Mutating a nanobody against a DUF4332 domain-containing protein

The target, a DUF4332 domain-containing protein from a candidate division KSB1 bacterium: MIMSKEPYHELINLGLGKRYAELLKATGVASVPELAERHPENLHLCLVVTNEEKKLVRKLPTLSKVAAWVEQARNSLTA

The starting nanobody, numbered sequentially rather than by an antibody scheme: QVQLQESGGGLVQAGGSLRLSCAASGNISRIAITGWYRQAPGKERELVASITSSGGTYYADSVKGRFTISRDNAKNTVYLQMNSLKPEDTAVYYCAALVPVGSTSNTLGPGDPLYWGQGTQVTVSS

Predicted structure:
């Protein structure tokens, strides 16, 4: 169980960048544990809907990039 | 529960057009977004276009200006009109629909069910 209470700082530390971390936060993913629990395809469509509403990024991440983020998060928790 | 049926794929010459259909049945009133994905052999699956229940649309850069997504609510069908097709558009195209969990208007979550069609092949010959 991850005890961190600084959600979006964790995502920036994974190297996602500020805009993508803000997009993830807007979808309800603000921490590494929350990211690790997601299914990439479901998360990707959530990002699409959220960005359509909020216009937080000019270029949406690809599905493969989202999958890599989820895998990074999962690996971070098992280390 | 949602079932999705794709149709409209096939073989077409470069420069040609196809229209894909994604007919939805079952508990379709809850679909929040329908998307078209594609996957070519040896490549990663990518989102091509999507349409939200409110009508907002998204297109991948590689297809902007050539592809148009639309919805016919009377037929519960989402269409992908593909014009000016190129050999690099060759792929299996999948329809996917994201449905929020539960009857409340809970927002889209990563755990919400994602339903997929079985895919339809599009082959663009040079």
């Amino acid at each position: 169980m991850i005890m961190s209470k600084e959600p979006y700082h964790e995502l920036i530390n994974l190297g996602l960048g500020k805009r993508y971390a803000e997009l993830l936060k807007a979808t309800g993913v603000a921490s590494v544990p929350e990211l690790a629990e997601r299914h990439p395809e479901n998360l990707h469509l959530c990002l699409v809907v959220t960005n359509e509403e909020k216009k937080l990024v000019r270029k949406l991440p690809t599905l493969s990039k989202v999958a890599a983020w989820v895998e990074q998060a999962r690996n971070s928790l098992t280390a | 529960q949602v079932q999705l049926q794709e149709s409209g794929g096939g073989l077409v010459q470069a420069g040609g057009s196809l229209r894909l259909s994604c007919a939805a049945s079952g508990n379709i009133s809850r679909i929040a977004i329908t998307g078209w994905y594609r996957q070519a052999p040896g490549k990663e699956r990518e989102l091509v276009a999507s349409i939200t229940s409110s009508g907002g649309t998204y297109y991948a850069d590689s297809v902007k200006g050539r592809f148009t997504i639309s919805r016919d609510n009377a037929k519960n069908t989402v269409y992908l009109q593909m014009n000016s097709l190129k050999p690099e558009d060759t792929a299996v195209y999948y329809c996917a629909a994201l449905v929020p969990v539960g009857s409340t208007s809970n927002t889209l979550g990563p755990g919400d069910p994602l339903y997929w069609g079985q895919g339809t092949q599009v082959t663009v010959s040079s």

Every structure and outcome here is a computed prediction, not a measurement.

Mutant 1. The starting nanobody is the incumbent, the best design so far. Its Ile33, in the CDR1 loop, rests against target Leu45, Val48 and Val49. What happens on changing isoleucine 33 to phenylalanine? Prediction: The mutant comes out behind, with no reliable placement on the target. A rigid ring may fit this hydrophobic patch less well than a branched chain.

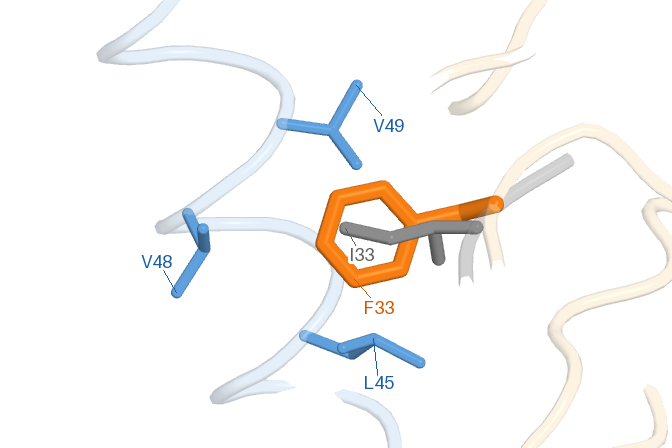
Isoleucine 33 to phenylalanine beside Leu45, Val48 and Val49, with the old side chain gray, the new one orange and target residues blue. Each close-up shows one of several predicted models, with close polar atoms joined by dashes; only those that persist from model to model count as bonds in the text.

Mutant 2. In CDR3, Leu98 contacts target Leu45 and Cys46, and Pro110 contacts target Arg38. What about leucine 98 to tryptophan with proline 110 to lysine? Prediction: The pair is predicted to destabilize the complex, and the pose is uncertain. Tryptophan could crowd the interface, or lysine could repel Arg38.

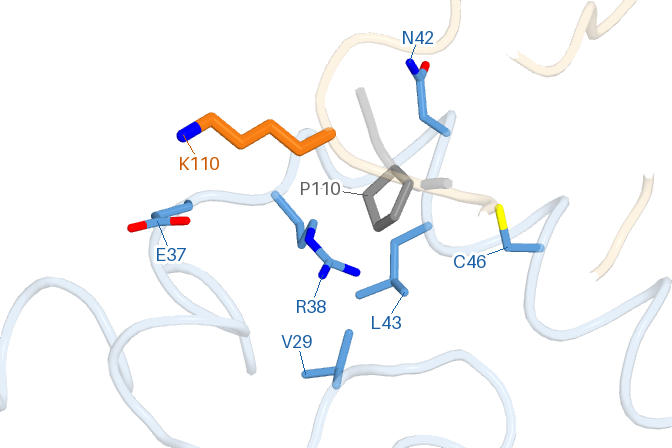
Proline 110 to lysine, laid onto the earlier design's pose, near target Glu37, Arg38 and Asn42.

Mutant 3. How does proline 110 to glutamate fare, at that same contact with target Arg38? Prediction: It is predicted to boost binding and becomes the incumbent. Glu110 has no persistent target partner, so the contacts do not explain the gain.

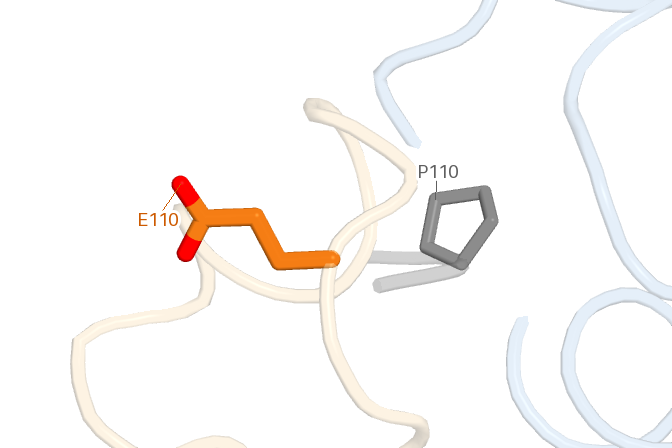
Proline 110 to glutamate, with the earlier binder laid onto the mutant's pose and no target residue near enough to draw.

Mutant 4. In CDR2, Ser50 grazes target Val48 and Tyr58 lies against target Leu60. What follows from serine 50 to valine with tyrosine 58 to isoleucine? Prediction: The predicted effect is strongly negative. Val50 meets target Leu45, and Ile58 trades Leu60 for Val48 and Glu52. Other contacts shift, with binder Ile33 losing Val48 and binder Tyr37 losing Leu63, so the added hydrophobic groups may disturb the existing fit.

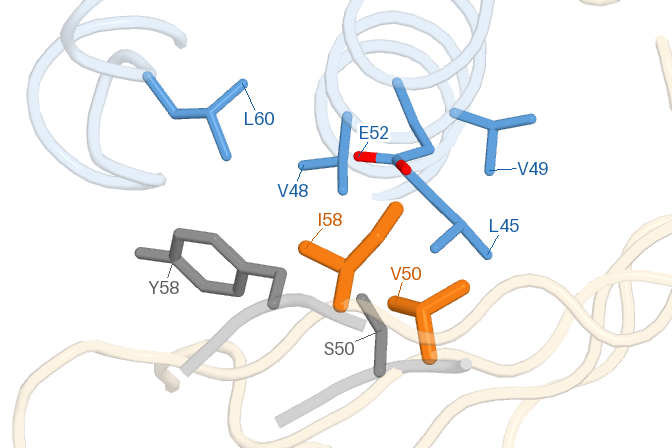
Serine 50 to valine and tyrosine 58 to isoleucine, near target Leu45, Val48, Glu52 and Leu60.

Mutant 5. Ile33 sits on the hydrophobic patch, while CDR3's Asp112 brushes target Asn42. What of isoleucine 33 to tyrosine with aspartate 112 to asparagine? Prediction: This comes out far behind and cannot be placed with confidence. The ring is a suspect, given the phenylalanine result, but the lost charge may also matter.

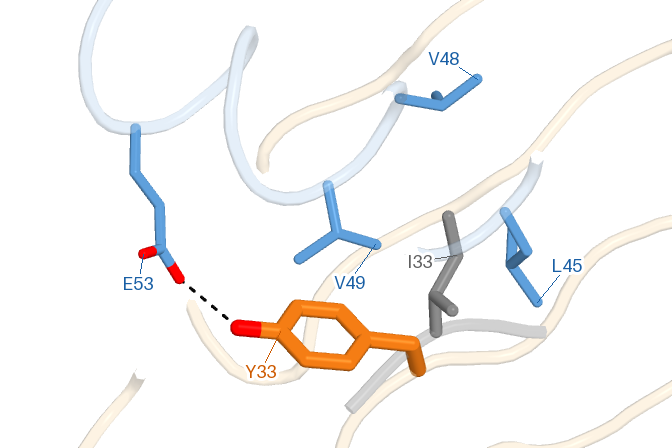
Isoleucine 33 to tyrosine, beside target Leu45, Val48, Val49 and Glu53.

Mutant 6. CDR2's Gly56 just reaches target Glu52. How does glycine 56 to asparagine do alongside isoleucine 33 to leucine on the patch? Prediction: Binding is predicted to diminish sharply, and no dependable pose emerges. Leucine keeps isoleucine's size but branches differently, so its shape or the added side chain at 56 could be responsible.

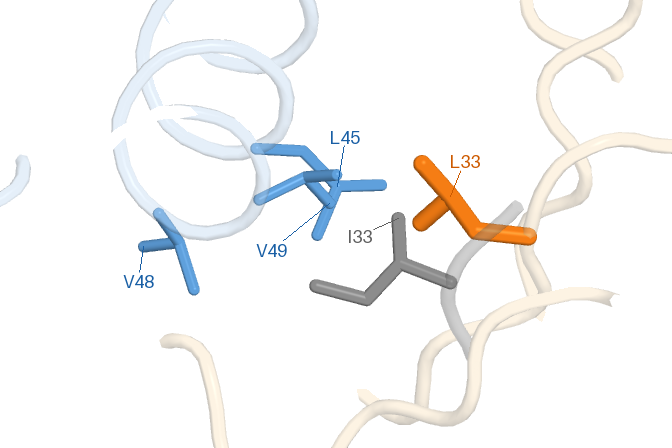
Isoleucine 33 to leucine, beside target Leu45, Val48 and Val49.

Mutant 7. Tyr58 leans on target Leu60. What does tyrosine 58 to lysine do? Prediction: The mutation is predicted to be damaging. Lys58 makes no lasting target contact, perhaps because a flexible, charged chain is a poor partner for leucine.

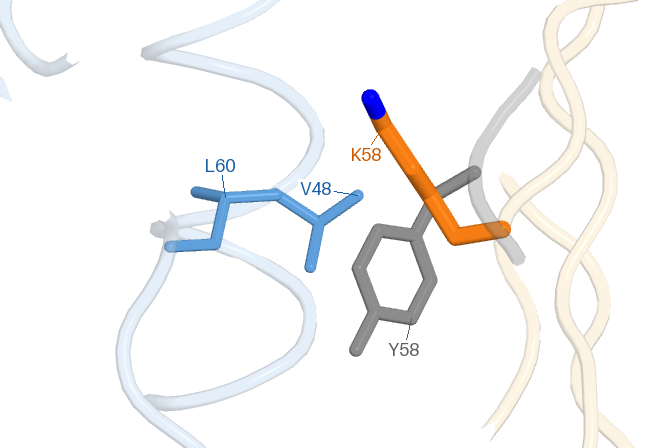
Tyrosine 58 to lysine, near target Val48 and Leu60.

Mutant 8. CDR1's Ala32 skims target Val49, CDR2's Thr52 contacts target Glu52, and CDR3's Leu114 contacts target Glu41 and Asn42. What comes of alanine 32 to tryptophan, threonine 52 to methionine and leucine 114 to tyrosine? Prediction: The trio is predicted to destabilize the complex greatly, leaving its arrangement unclear. All three add bulk, so crowding is plausible, though its source is unknown.

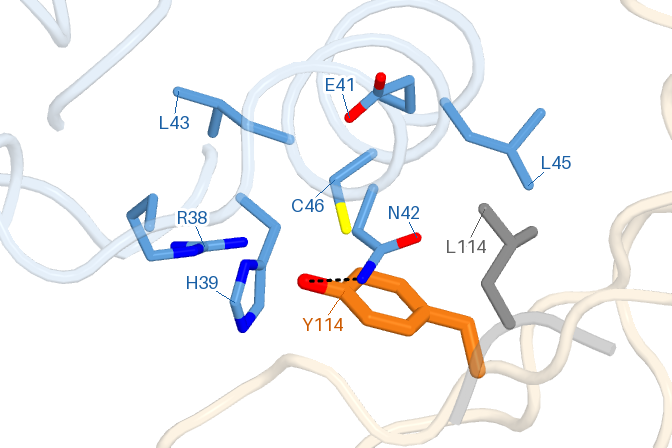
Leucine 114 to tyrosine, near target Glu41, Asn42, Leu45 and Cys46.

Mutant 9. Thr52 meets target Glu52, Asp112 lightly touches target Asn42, and CDR3's Asn106 has no regular partner. What about threonine 52 to methionine, asparagine 106 to threonine and aspartate 112 to tyrosine? Prediction: The predicted effect is negative. Met52 adds target Val49, Tyr112 contacts target Cys46 and forms a backbone hydrogen bond to Asn42, and Thr106 stays unengaged. These extra contacts leave the loss unexplained.

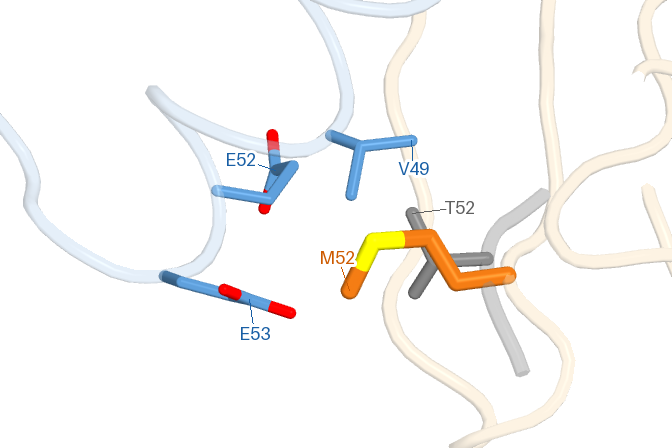
Threonine 52 to methionine, beside target Val49, Glu52 and Glu53.

Mutant 10. Ile33 touches the patch, whereas CDR3's Gly109 has no consistent target contact. How does isoleucine 33 to leucine fare with glycine 109 to arginine? Prediction: The combination is predicted to be severely damaging, with no trustworthy pose. Both leucine 33 mutants fall far back, which casts suspicion on that mutation without isolating it.

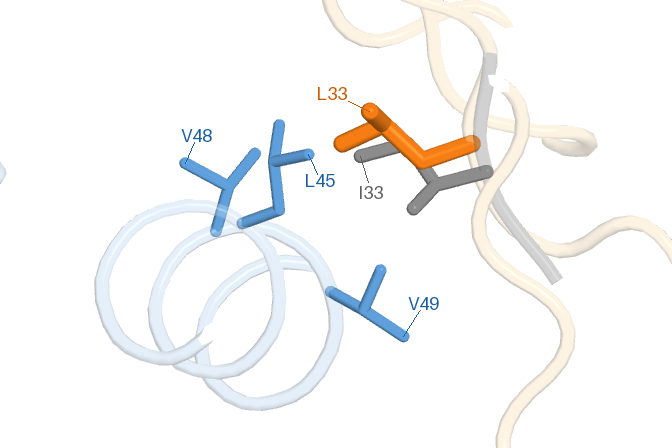
Isoleucine 33 to leucine, with target Leu45, Val48 and Val49.

Mutant 11. Gly56 sits at the edge of target Glu52. What is the effect of glycine 56 to serine? Prediction: It comes out behind, and Ser56 keeps no stable target contact. Glycine permits backbone angles that other residues resist, and CDR2 may rely on that.

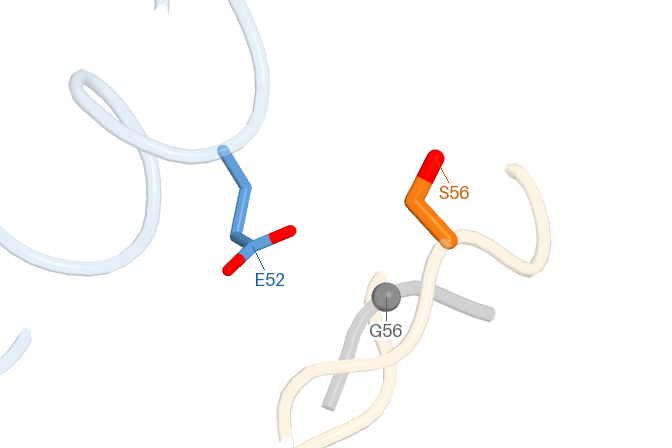
Glycine 56 to serine, near target Glu52.

Mutant 12. And glycine 56 to histidine, at the same spot beside target Glu52? Prediction: Binding is predicted to diminish greatly, and the nanobody's placement is in doubt. With serine and asparagine also in losing mutants, this position seems to prefer no side chain.

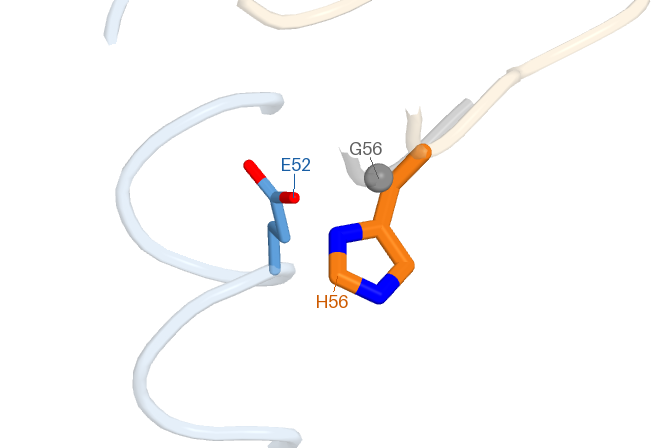
Glycine 56 to histidine, near target Glu52.

Mutant 13. Ile33 covers the patch, and Ser50 grazes its Val48. What happens with isoleucine 33 to tyrosine plus serine 50 to tyrosine? Prediction: The mutant lands far behind, without a credible pose. Two rings directed at the same surface may hold the proteins apart.

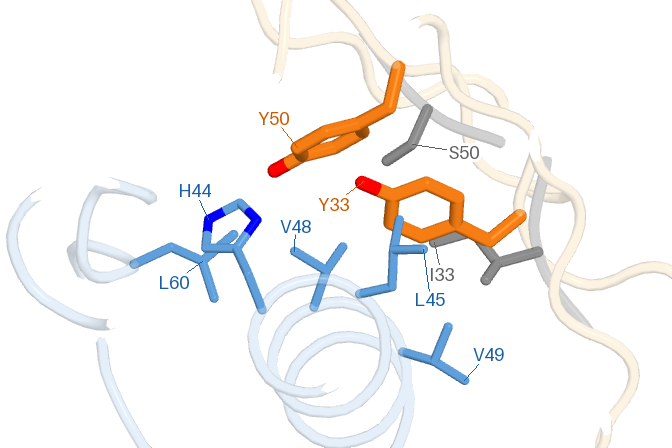
Isoleucine 33 to tyrosine and serine 50 to tyrosine, near target His44, Leu45, Val48 and Val49.

Mutant 14. Tyr58 contacts target Leu60, Leu98 contacts target Leu45 and Cys46, and Asp112 brushes target Asn42. What of tyrosine 58 to valine, leucine 98 to valine and aspartate 112 to glutamate? Prediction: The predicted effect is strongly negative. The pose is too uncertain to reveal which mutation matters.

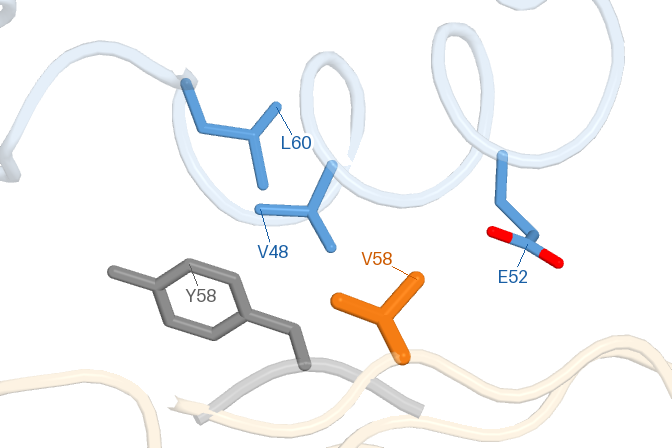
Tyrosine 58 to valine, near target Val48, Glu52 and Leu60.

Mutant 15. Ala32 skims target Val49, Tyr58 rests on Leu60, and Leu98 meets Leu45 and Cys46. What follows from alanine 32 to isoleucine, tyrosine 58 to asparagine and leucine 98 to isoleucine? Prediction: The set is predicted to stabilize the complex and becomes the incumbent. Ile32 and Ile98 keep their predecessors' contacts, while Asn58 grazes target Glu52 and Leu60. Framework Tyr37 gains a hydrogen bond to target His44, binder Leu114 swaps target Glu41 for Leu45, and binder Leu47 loses Leu45. The nanobody may sit better overall, but that hydrogen bond also appears in mutant 4, so it is not enough alone.

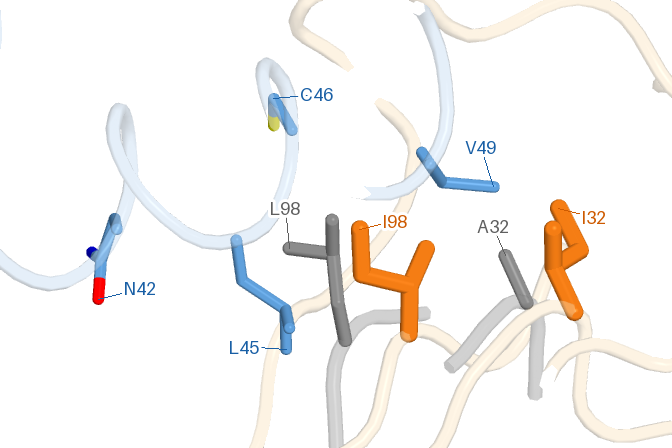
Alanine 32 to isoleucine and leucine 98 to isoleucine, near target Asn42, Leu45, Cys46 and Val49.

Mutant 16. Binder Gly35 in CDR1 and Ala96 in CDR3 both lie just within reach of target Leu45. What about glycine 35 to phenylalanine with alanine 96 to isoleucine? Prediction: This is predicted to be highly damaging, and no convincing pose remains. The small residues probably leave room that Leu45 needs.

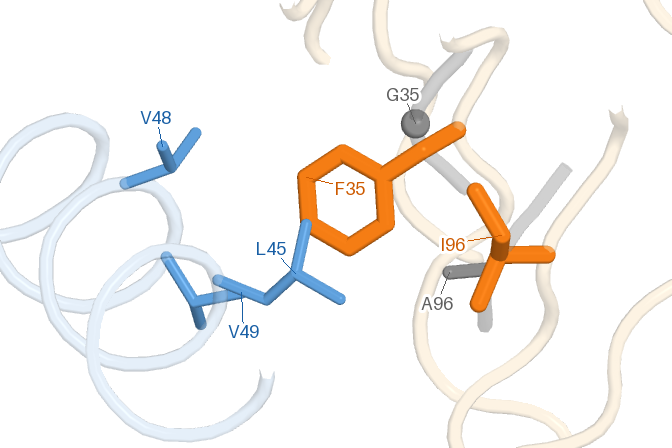
Glycine 35 to phenylalanine and alanine 96 to isoleucine, near target Leu45, Val48 and Val49.

Mutant 17. Ile98 contacts target Leu45 and Cys46, and Leu114 contacts target Asn42 and Leu45. How does isoleucine 98 to glycine fare with leucine 114 to phenylalanine? Prediction: The pair comes out ahead and takes over as incumbent. Gly98 loses touch with the target, while Phe114 adds Cys46, perhaps using the vacated space. Binder Ile32, Asn106 and Glu110 now settle against target Val49, Glu53 and Arg38 respectively, although framework Glu44 loses its hydrogen bond to target Ser64.

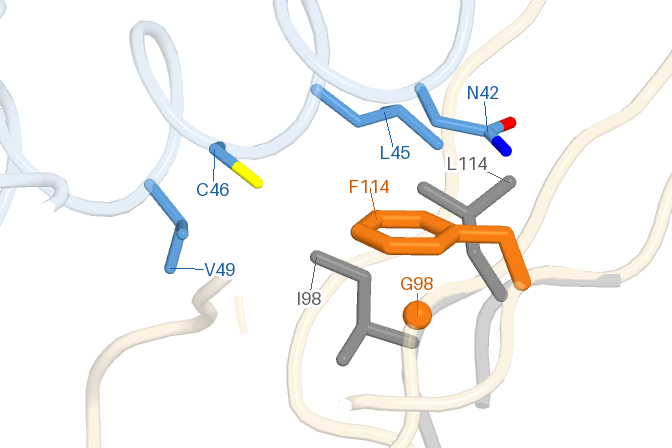
Isoleucine 98 to glycine and leucine 114 to phenylalanine, near target Asn42, Leu45, Cys46 and Val49.

Mutant 18. Glu110 touches target Arg38 but lies near the like-charged Glu37, and Phe114 contacts target Asn42, Leu45 and Cys46. What comes of glutamate 110 to proline with phenylalanine 114 to valine? Prediction: The mutations are predicted to be advantageous and are kept. Pro110 now rests on target Gly28, and Val114 retains Asn42 and Leu45. Removing charge repulsion may help. Glutamate beat proline in mutant 3, so either the preference depends on the surroundings or valine supplies the gain.

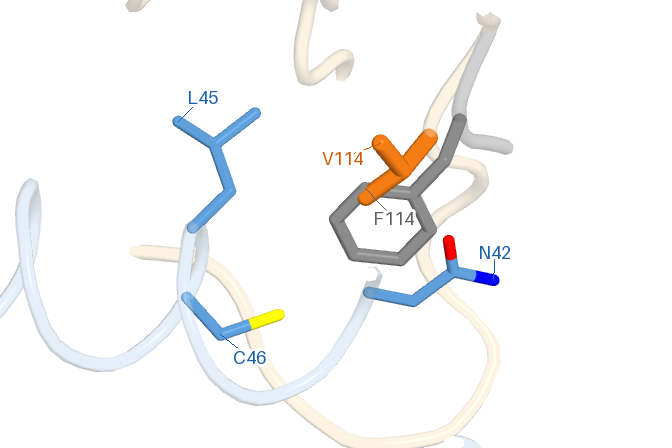
Phenylalanine 114 to valine, beside target Asn42, Leu45 and Cys46.

Mutant 18 is the best overall, far ahead of the start in the prediction and with a confidently modelled interface. It differs from the start by Ile32, Asn58, Gly98 and Val114.

Its sequence: QVQLQESGGGLVQAGGSLRLSCAASGNISRIIITGWYRQAPGKERELVASITSSGGTNYADSVKGRFTISRDNAKNTVYLQMNSLKPEDTAVYYCAAGVPVGSTSNTLGPGDPVYWGQGTQVTVSS

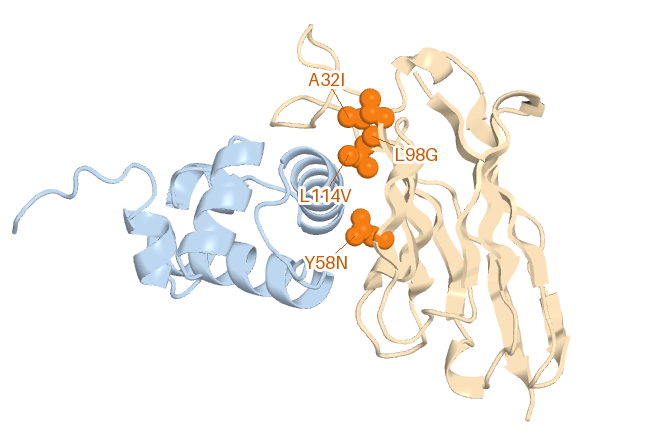
The whole final complex, with the target pale blue, the binder pale orange and side chains that differ from the start as orange spheres.

What does this target want from a binder? The predictions favor compact aliphatic side chains on its helical patch of Leu45, Cys46, Val48 and Val49, supplied by binder Ile32, Ile33, Leu108 and Val114. Every mutant that replaces Ile33 falls behind, though only phenylalanine is tested alone.

Around that patch, the modelled framework contributes aromatic hydrogen bonders, Tyr37 to target His44 and Trp116 to target Asn42, and a salt bridge from Asp61 to target Lys59. Polar binder residues line the acidic edge, with Thr52 on target Glu52 and Asn106 and Thr107 on target Glu53.

The predictions also favor keeping glycine at binder position 56 and, less certainly, small residues at 35, 50 and 96. They argue against rings at 33, lysine at 58 and several bulky additions at once. Positions 98 and 114 appear best chosen together, and extra contacts alone do not ensure better predicted binding.